The target was the phosphocarrier protein HPr, from the Terrabacteria group.

Target sequence: MISGDVMVMNKSGLHARPAAMLVKTASDYKSTVNIEFNGRKGNAKSIIAVLALGVNNGARIKVSVDGEDEQAAFDAIIKLIETMKE

Starting nanobody, numbered sequentially: QVQLQESGGGLVQAGGSLRLSCAASGHTSGYNIRGWFRQAPGKEREFVGAIDWDNGRTSYADSVKDRFTISRDNAKNTVYLEMNNLKPEDTAVYYCAAFPDSIDSGLDIDEDFYWGQGTQVTVSS

The two are predicted to dock like this:
């Protein structure tokens, strides 16, 4: 299992289109991917779970990844979050 | 193709209540999530809550948890948003959405979300 913190700095946070992009990227991997924010954890492969976390611009979240492709999944998720433009 | 029609918006005083409706029509198979989003002037559209049509499970944003309730009427293919103890910060255009659960790989955001036209909710102090 790999976990790490990342700042969500895009204007929209993890709402609507950015959330869907995160879910799509996480779904490409076999590993379990979770996002933790304000003491709540959500499955990053579920659009409802990600949206319900309420991650806004400026939030610090924890990304946790566990599985056979966990390093590749973790790297892809962190890169996506750090490079989102909207 | 799914078509969504919101109704029930309006002006309400703080502490008041309002119920929004979203009627769906068209080919709704595979679009099992019905959700509500809102957008205040100058802000990004944000998630309010959703219901899984198949099992009735609901999820809510923290800012509305315990104040808003989502329910459904299967016969009318309609989802409701009951909003209680409304606050000025709840002022926004509220949008209904229909989309699939993303548990399966391959969610395409350009083809997988249907949106209503929106209904204005204004909460005055």
């Amino acid at each position: 299992m790999i976990s790490g913190d990342v700042m969500v700095m895009n204007k929209s946070g993890l709402h609507a289109r950015p959330a869907a992009m995160l879910v799509k990227t996480a779904s490409d991997y076999k590993s379990t991917v979770n996002i933790e924010f304000n003491g709540r954890k959500g499955n990053a492969k579920s659009i409802i779970a990600v949206l319900a976390l309420g991650v806004n611009n400026g939030a610090r979240i924890k990304v946790s990844v566990d599985g056979e492709d966990e390093q590749a999944a973790f790297d892809a998720i962190i890169k996506l979050i750090e490079t989102m433009k909207e | 193709q799914v078509q969504l029609q919101e109704s029930g918006g309006g002006l309400v005083q703080a502490g008041g209540s309002l119920r929004l409706s979203c009627a769906a029509s068209g080919h709704t198979s595979g679009y099992n999530i019905r959700g509500w989003f809102r957008q205040a002037p100058g802000k990004e559209r944000e998630f309010v809550g959703a219901i899984d049509w198949d099992n009735g499970r609901t999820s809510y944003a923290d800012s509305v948890k315990d104040r808003f309730t989502i329910s459904r009427d299967n016969a009318k293919n309609t989802v409701y948003l009951e909003m209680n103890n409304l606050k000025p910060e709840d002022t926004a255009v509220y949008y209904c959405a229909a989309f699939p659960d993303s548990i399966d790989s391959g969610l395409d955001i350009d083809e997988d979300f249907y949106w209503g036209q929106g209904t204005q909710v204004t909460v005055s102090s």

All structures and binding outcomes were computed from modelled interfaces, not measured.

## Mutant 1: Pro100Asp/Ser105Arg

In the binder's CDR3, Pro100 grazed target Ile47, while Ser105 had no stable contact. Relative to the starting design, Pro100Asp/Ser105Arg was predicted to bind worse. The mutant could not be placed reliably on the target, so contacts offered no explanation.

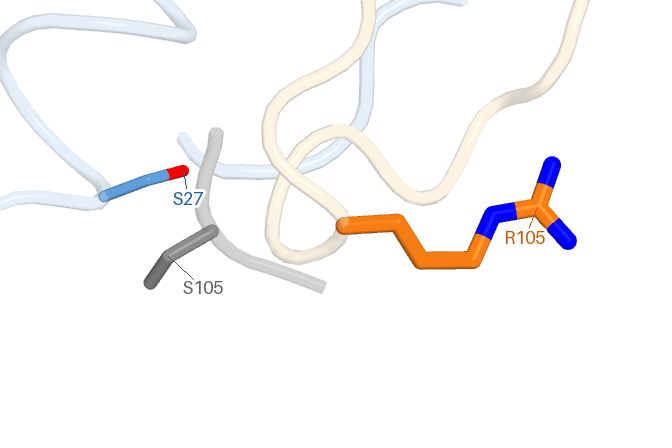
Ser105Arg overlaid on the earlier pose near target Ser27, with the old side chain gray, the new one orange and target residues blue. Dashes in these pictures mark polar contacts in a single prediction; the description keeps to bonds found in a majority of the models.

## Mutant 2: Ala50Glu

Ala50 in CDR2 rested against target Ile48. The binder with Ala50Glu was a weaker predicted hit than the current lead, still the starting design. No dependable pose emerged, but a larger, charged side chain may have fitted poorly beside that hydrophobic residue.

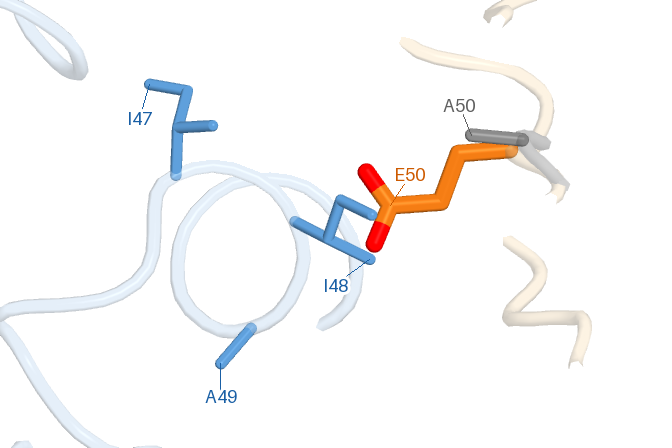
Ala50Glu overlaid on the earlier pose, with target Ile47, Ile48 and Ala49.

## Mutant 3: Ser105Asp/Phe113Leu

In CDR3, Ser105 lacked a regular partner and Phe113 brushed target Ala20 and Ile47. With Ser105Asp/Phe113Leu introduced, the prediction was impaired binding. The pose was uncertain, and neither swap could be blamed individually.

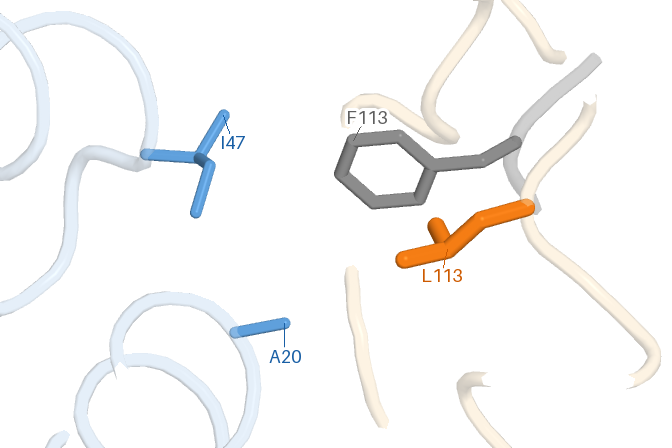
Phe113Leu beside target Ala20 and Ile47.

## Mutant 4: Ala50Arg

This swap put a positive charge on the binder where Ala50 met target Ile48. The modelled interface for Ala50Arg was likely worse than the current lead's. Again there was no reliable pose. Since both charges fared badly, the site probably suited something small or nonpolar.

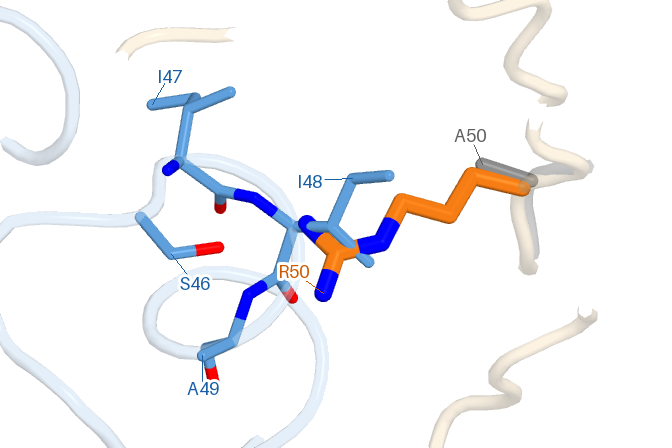
Ala50Arg overlaid on the earlier pose, with target Ser46 through Ala49.

## Mutant 5: Ser102Asp/Ile109Pro

In CDR3, Ser102 skimmed target Val23 and Lys45, and Ile109 lay against target Arg17 and Ala20. Relative to the current lead, Ser102Asp/Ile109Pro was expected to bind about the same, and it was not kept. Pro109 retained both partners and Asp102 had none, so apparently little of value changed.

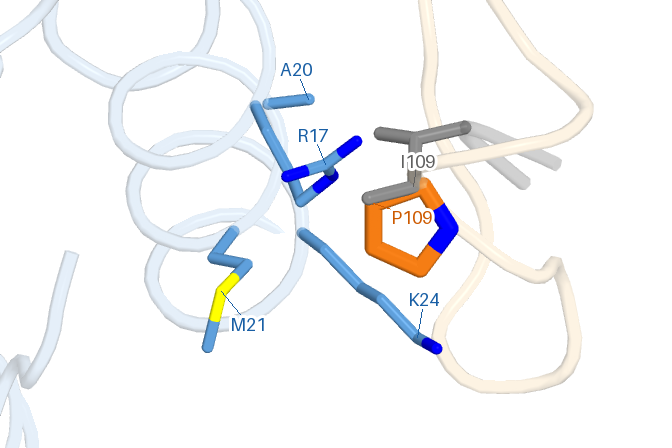
Ile109Pro with target Arg17, Ala20, Met21 and Lys24.

## Mutant 6: Ser59Val/Ile103Asn

Ser59 in CDR2 only just reached target Ile48 and Ala52, and Ile103 in CDR3 had no lasting contact. The binder with Ser59Val/Ile103Asn was a stronger predicted hit and became the current lead.

Val59 nestled against both target residues, while Asn103 grazed target Lys24. The pose shifted: binder Phe37 met target Ala16, binder Asp101 hydrogen-bonded to the backbone of target Ile47, and binder Asp108 formed a salt bridge with target Lys24. Binder Lys65 also no longer sat near the like charge of target Arg40. Better hydrophobic packing by valine was a plausible cause, though neither swap was tested alone.

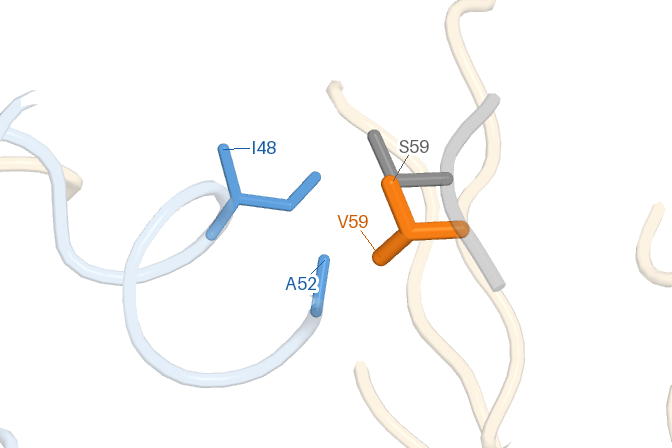
Ser59Val beside target Ile48 and Ala52.

## Mutant 7: Asp101Glu/Ser102Asn

In CDR3, Asp101 bonded to the backbone of target Ile47, and Ser102 had no consistent partner. With Asp101Glu/Ser102Asn introduced, the computed verdict was weaker binding. Glu101 merely brushed target Ser46, Ile47 and Ile48, Asn102 stayed unengaged, and the salt bridge to target Lys24 disappeared. Glutamate may have been too long to preserve the hydrogen bond.

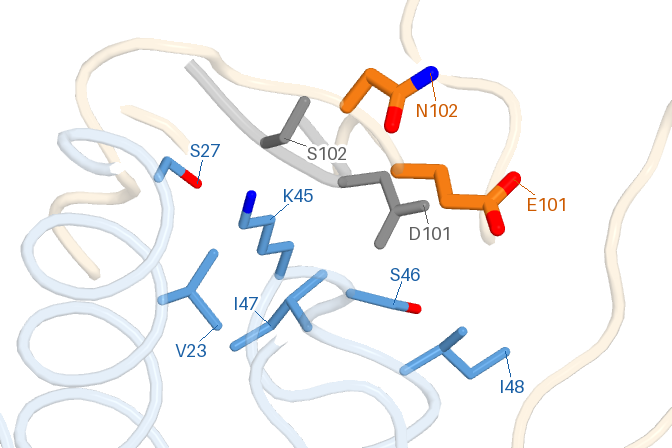
Asp101Glu/Ser102Asn with target Val23, Ser27 and Lys45 through Ile48.

## Mutant 8: Asp112Val

Asp112 in CDR3 made no stable contact with the target. The modelled interface for Asp112Val was far better than the current lead's, and the swap was carried forward.

Val112 settled against target Ala20. Binder Asp101 gained a hydrogen bond to the backbone of target Ile48, binder Glu44 met target Ser12, and binder Ile109 traded target Val23 and Ile47 for Met21. Replacing a charge with a compact hydrophobic group probably suited this helical surface, outweighing the loss of the salt bridge between binder Asp108 and target Lys24.

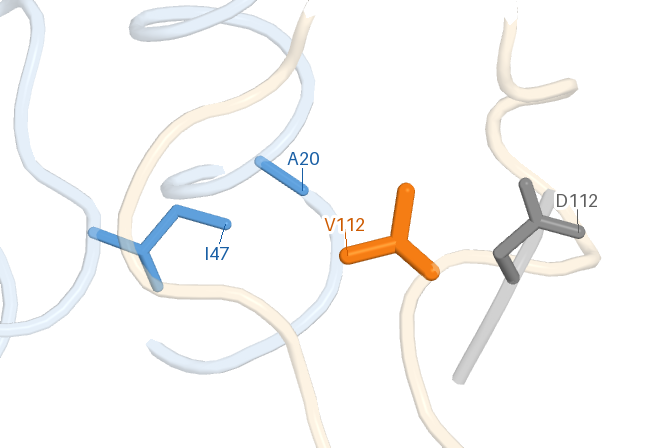
Asp112Val beside target Ala20 and Ile47.

## Mutant 9: Ser105Gly/Phe113Tyr

Binder Ser105 remained unengaged, while Phe113 now leaned on target Ala16. Relative to the current lead, Ser105Gly/Phe113Tyr was predicted to bind far worse. Tyr113 kept that contact and both touched and hydrogen-bonded to target Arg17, and Gly105 grazed target Lys24. However, binder Asp101 lost its hold on target Ser46. Either a more flexible loop or the added hydroxyl could have disturbed the fit.

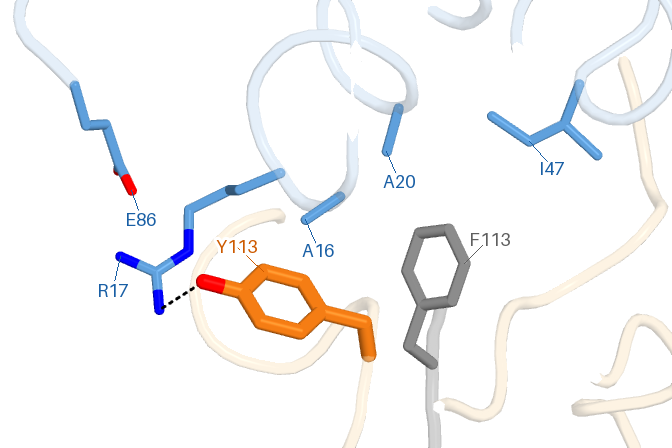
Phe113Tyr with target Ala16, Arg17, Ala20, Ile47 and Glu86.

## Mutant 10: Asp110Glu

Asp110 in CDR3 formed a salt bridge with target Arg17. The binder with Asp110Glu was predicted to be a comparable hit, so the current lead stayed. Glu110 preserved the bridge, suggesting that the extra length was tolerated but added nothing.

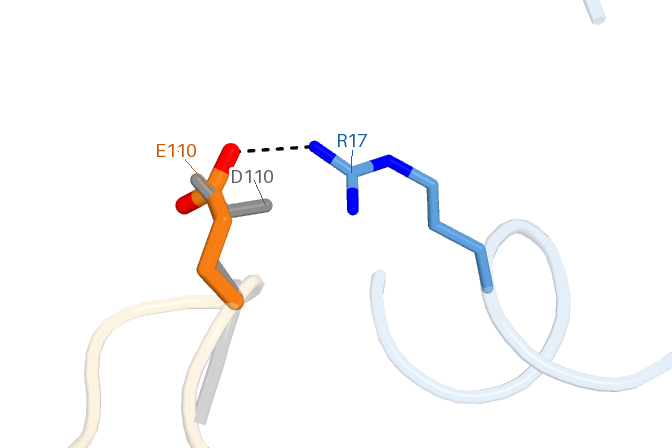
Asp110Glu beside target Arg17.

## Mutant 11: Asp101Gln/Val112Ile

Binder Asp101 hydrogen-bonded to target Ser46 and the backbone of Ile47 and Ile48, while binder Val112 touched target Ala20. With Asp101Gln/Val112Ile introduced, binding was expected to suffer. Ile112 kept valine's contact, but Gln101 retained only a bond between its own backbone and that of target Ile47. Losing aspartate's side-chain bonds seemed the likelier cause, although the swaps were not separated.

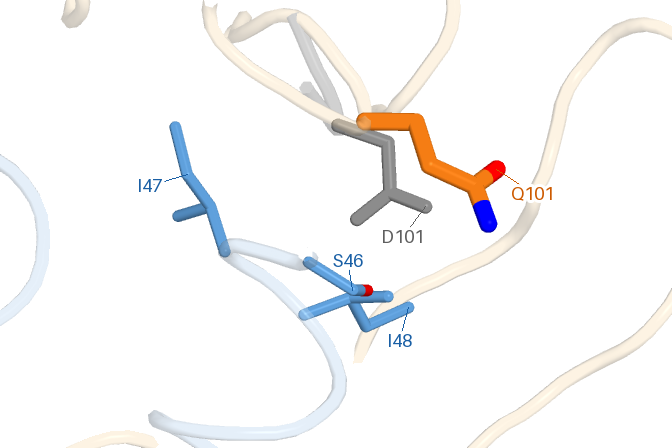
Asp101Gln with target Ser46, Ile47 and Ile48.

## Mutant 12: Asp110Gln

This swap neutralized binder Asp110, the partner of target Arg17. The computed interface for Asp110Gln was about equal to that of the current lead, which was retained. Gln110 had no persistent contact, so the salt bridge probably contributed little.

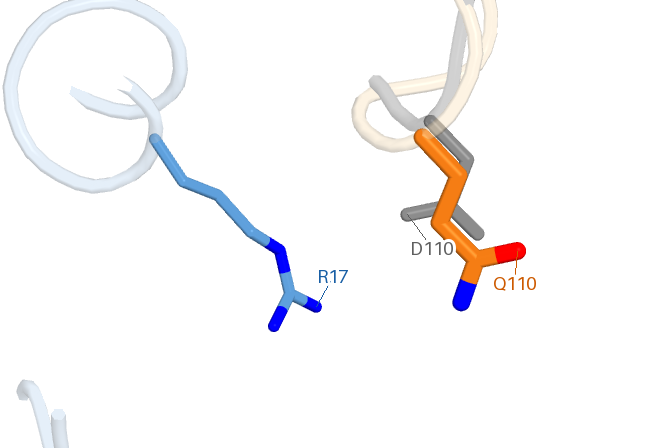
Asp110Gln beside target Arg17.

## Mutant 13: Asn103Ile/Ser105Pro

In CDR3, Asn103 lightly touched target Val23 and Lys24, and Ser105 had no regular partner. Relative to the current lead, Asn103Ile/Ser105Pro was predicted to bind better, and both swaps were kept. The restored Ile103 lay against target Ala20, Val23, Lys24 and Ile47, a patch it had not engaged in the starting pose. Pro105 made no stable contact but may have stiffened the loop.

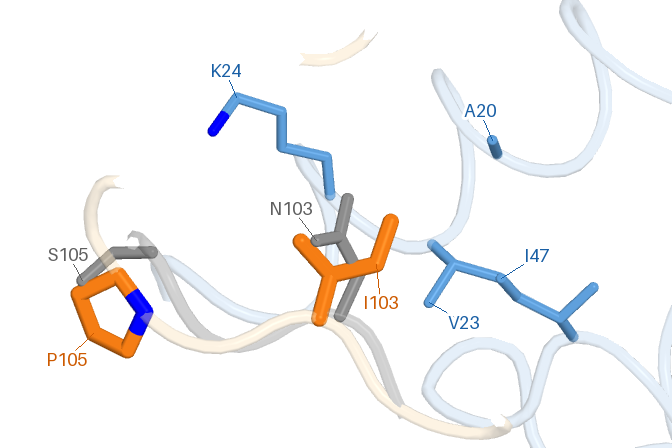
Asn103Ile/Ser105Pro with target Ala20, Val23, Lys24 and Ile47.

## Mutant 14: Phe113Leu

Binder Phe113 spanned target Ala16 and Ala20. The binder with Phe113Leu was a far weaker predicted hit than the current lead. Leu113 reached only the first alanine, suggesting that the broad aromatic ring was needed to cover both.

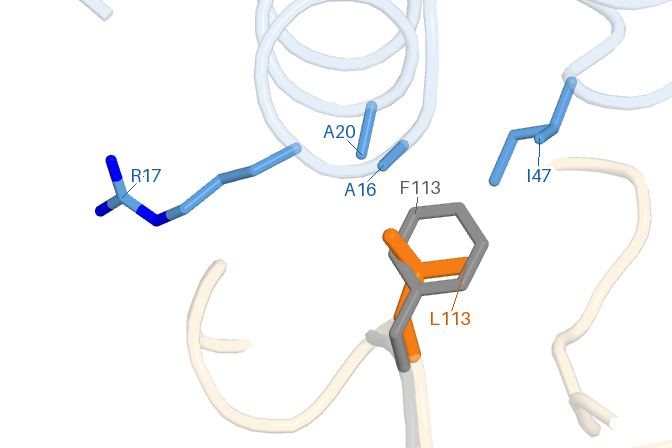
Phe113Leu with target Ala16, Arg17, Ala20 and Ile47.

## Mutant 15: Ile103Gln

Binder Ile103 contacted target Ala20, Val23, Lys24 and Ile47. With Ile103Gln introduced, the prediction was poorer binding. Gln103 held on only to target Lys24, probably because its polar amide was a poor match for the otherwise hydrophobic patch.

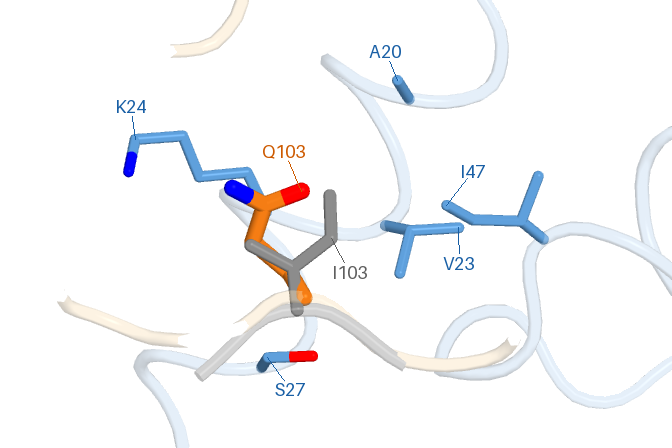
Ile103Gln with target Ala20, Val23, Lys24, Ser27 and Ile47.

## Mutant 16: Pro100Ser/Asp101Leu

In CDR3, Pro100 grazed target Ile47, and Asp101 hydrogen-bonded along target Ser46 through Ile48. The modelled interface for Pro100Ser/Asp101Leu was far worse than the current lead's. Ser100 had no lasting contact, and Leu101 touched target Ile47 without hydrogen bonds. Binder Glu44 lost its bond to target Ser12, and binder Ile103 left target Ile47. Leucine's inability to replace the polar bonds was a likely cause, though removing proline may also have loosened the loop.

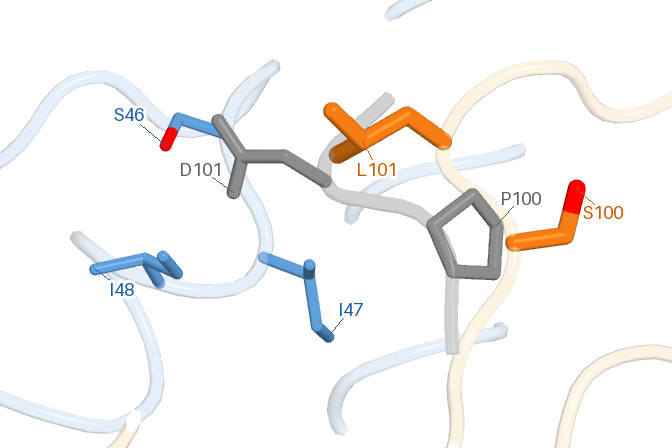
Pro100Ser/Asp101Leu with target Ser46, Ile47 and Ile48.

## Final design

The best design carried Ser59Val/Ser105Pro/Asp112Val, with position 103 back to isoleucine. It had a confidently modelled interface and was predicted to bind far better than the start.

Final sequence: QVQLQESGGGLVQAGGSLRLSCAASGHTSGYNIRGWFRQAPGKEREFVGAIDWDNGRTVYADSVKDRFTISRDNAKNTVYLEMNNLKPEDTAVYYCAAFPDSIDPGLDIDEVFYWGQGTQVTVSS

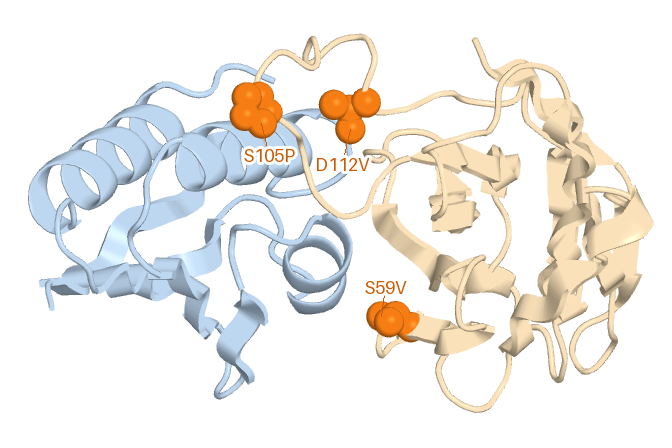
The final complex, with the target pale blue, the binder pale orange and side chains that differ from the start as orange spheres.

## What the target wanted

The predictions favored hydrophobic coverage of the target's helices: binder Val59 on target Ile48 and Ala52, and binder Ile103, Val112 and aromatic Phe113 around target Ala20. They also favored a short hydrogen-bond acceptor, binder Asp101, facing target Ser46 and the adjoining backbone. Every mutant replacing it fared worse, although each carried a second swap. Binder Phe37, Phe47 and Phe99 covered target Leu51 but were never varied.

The predictions argued against large charged residues at binder position 50, glutamine at 103, aspartate at 112 and leucine at 113. Salt bridges appeared less important than close nonpolar fit, and the one from binder position 110 to target Arg17 was dispensable.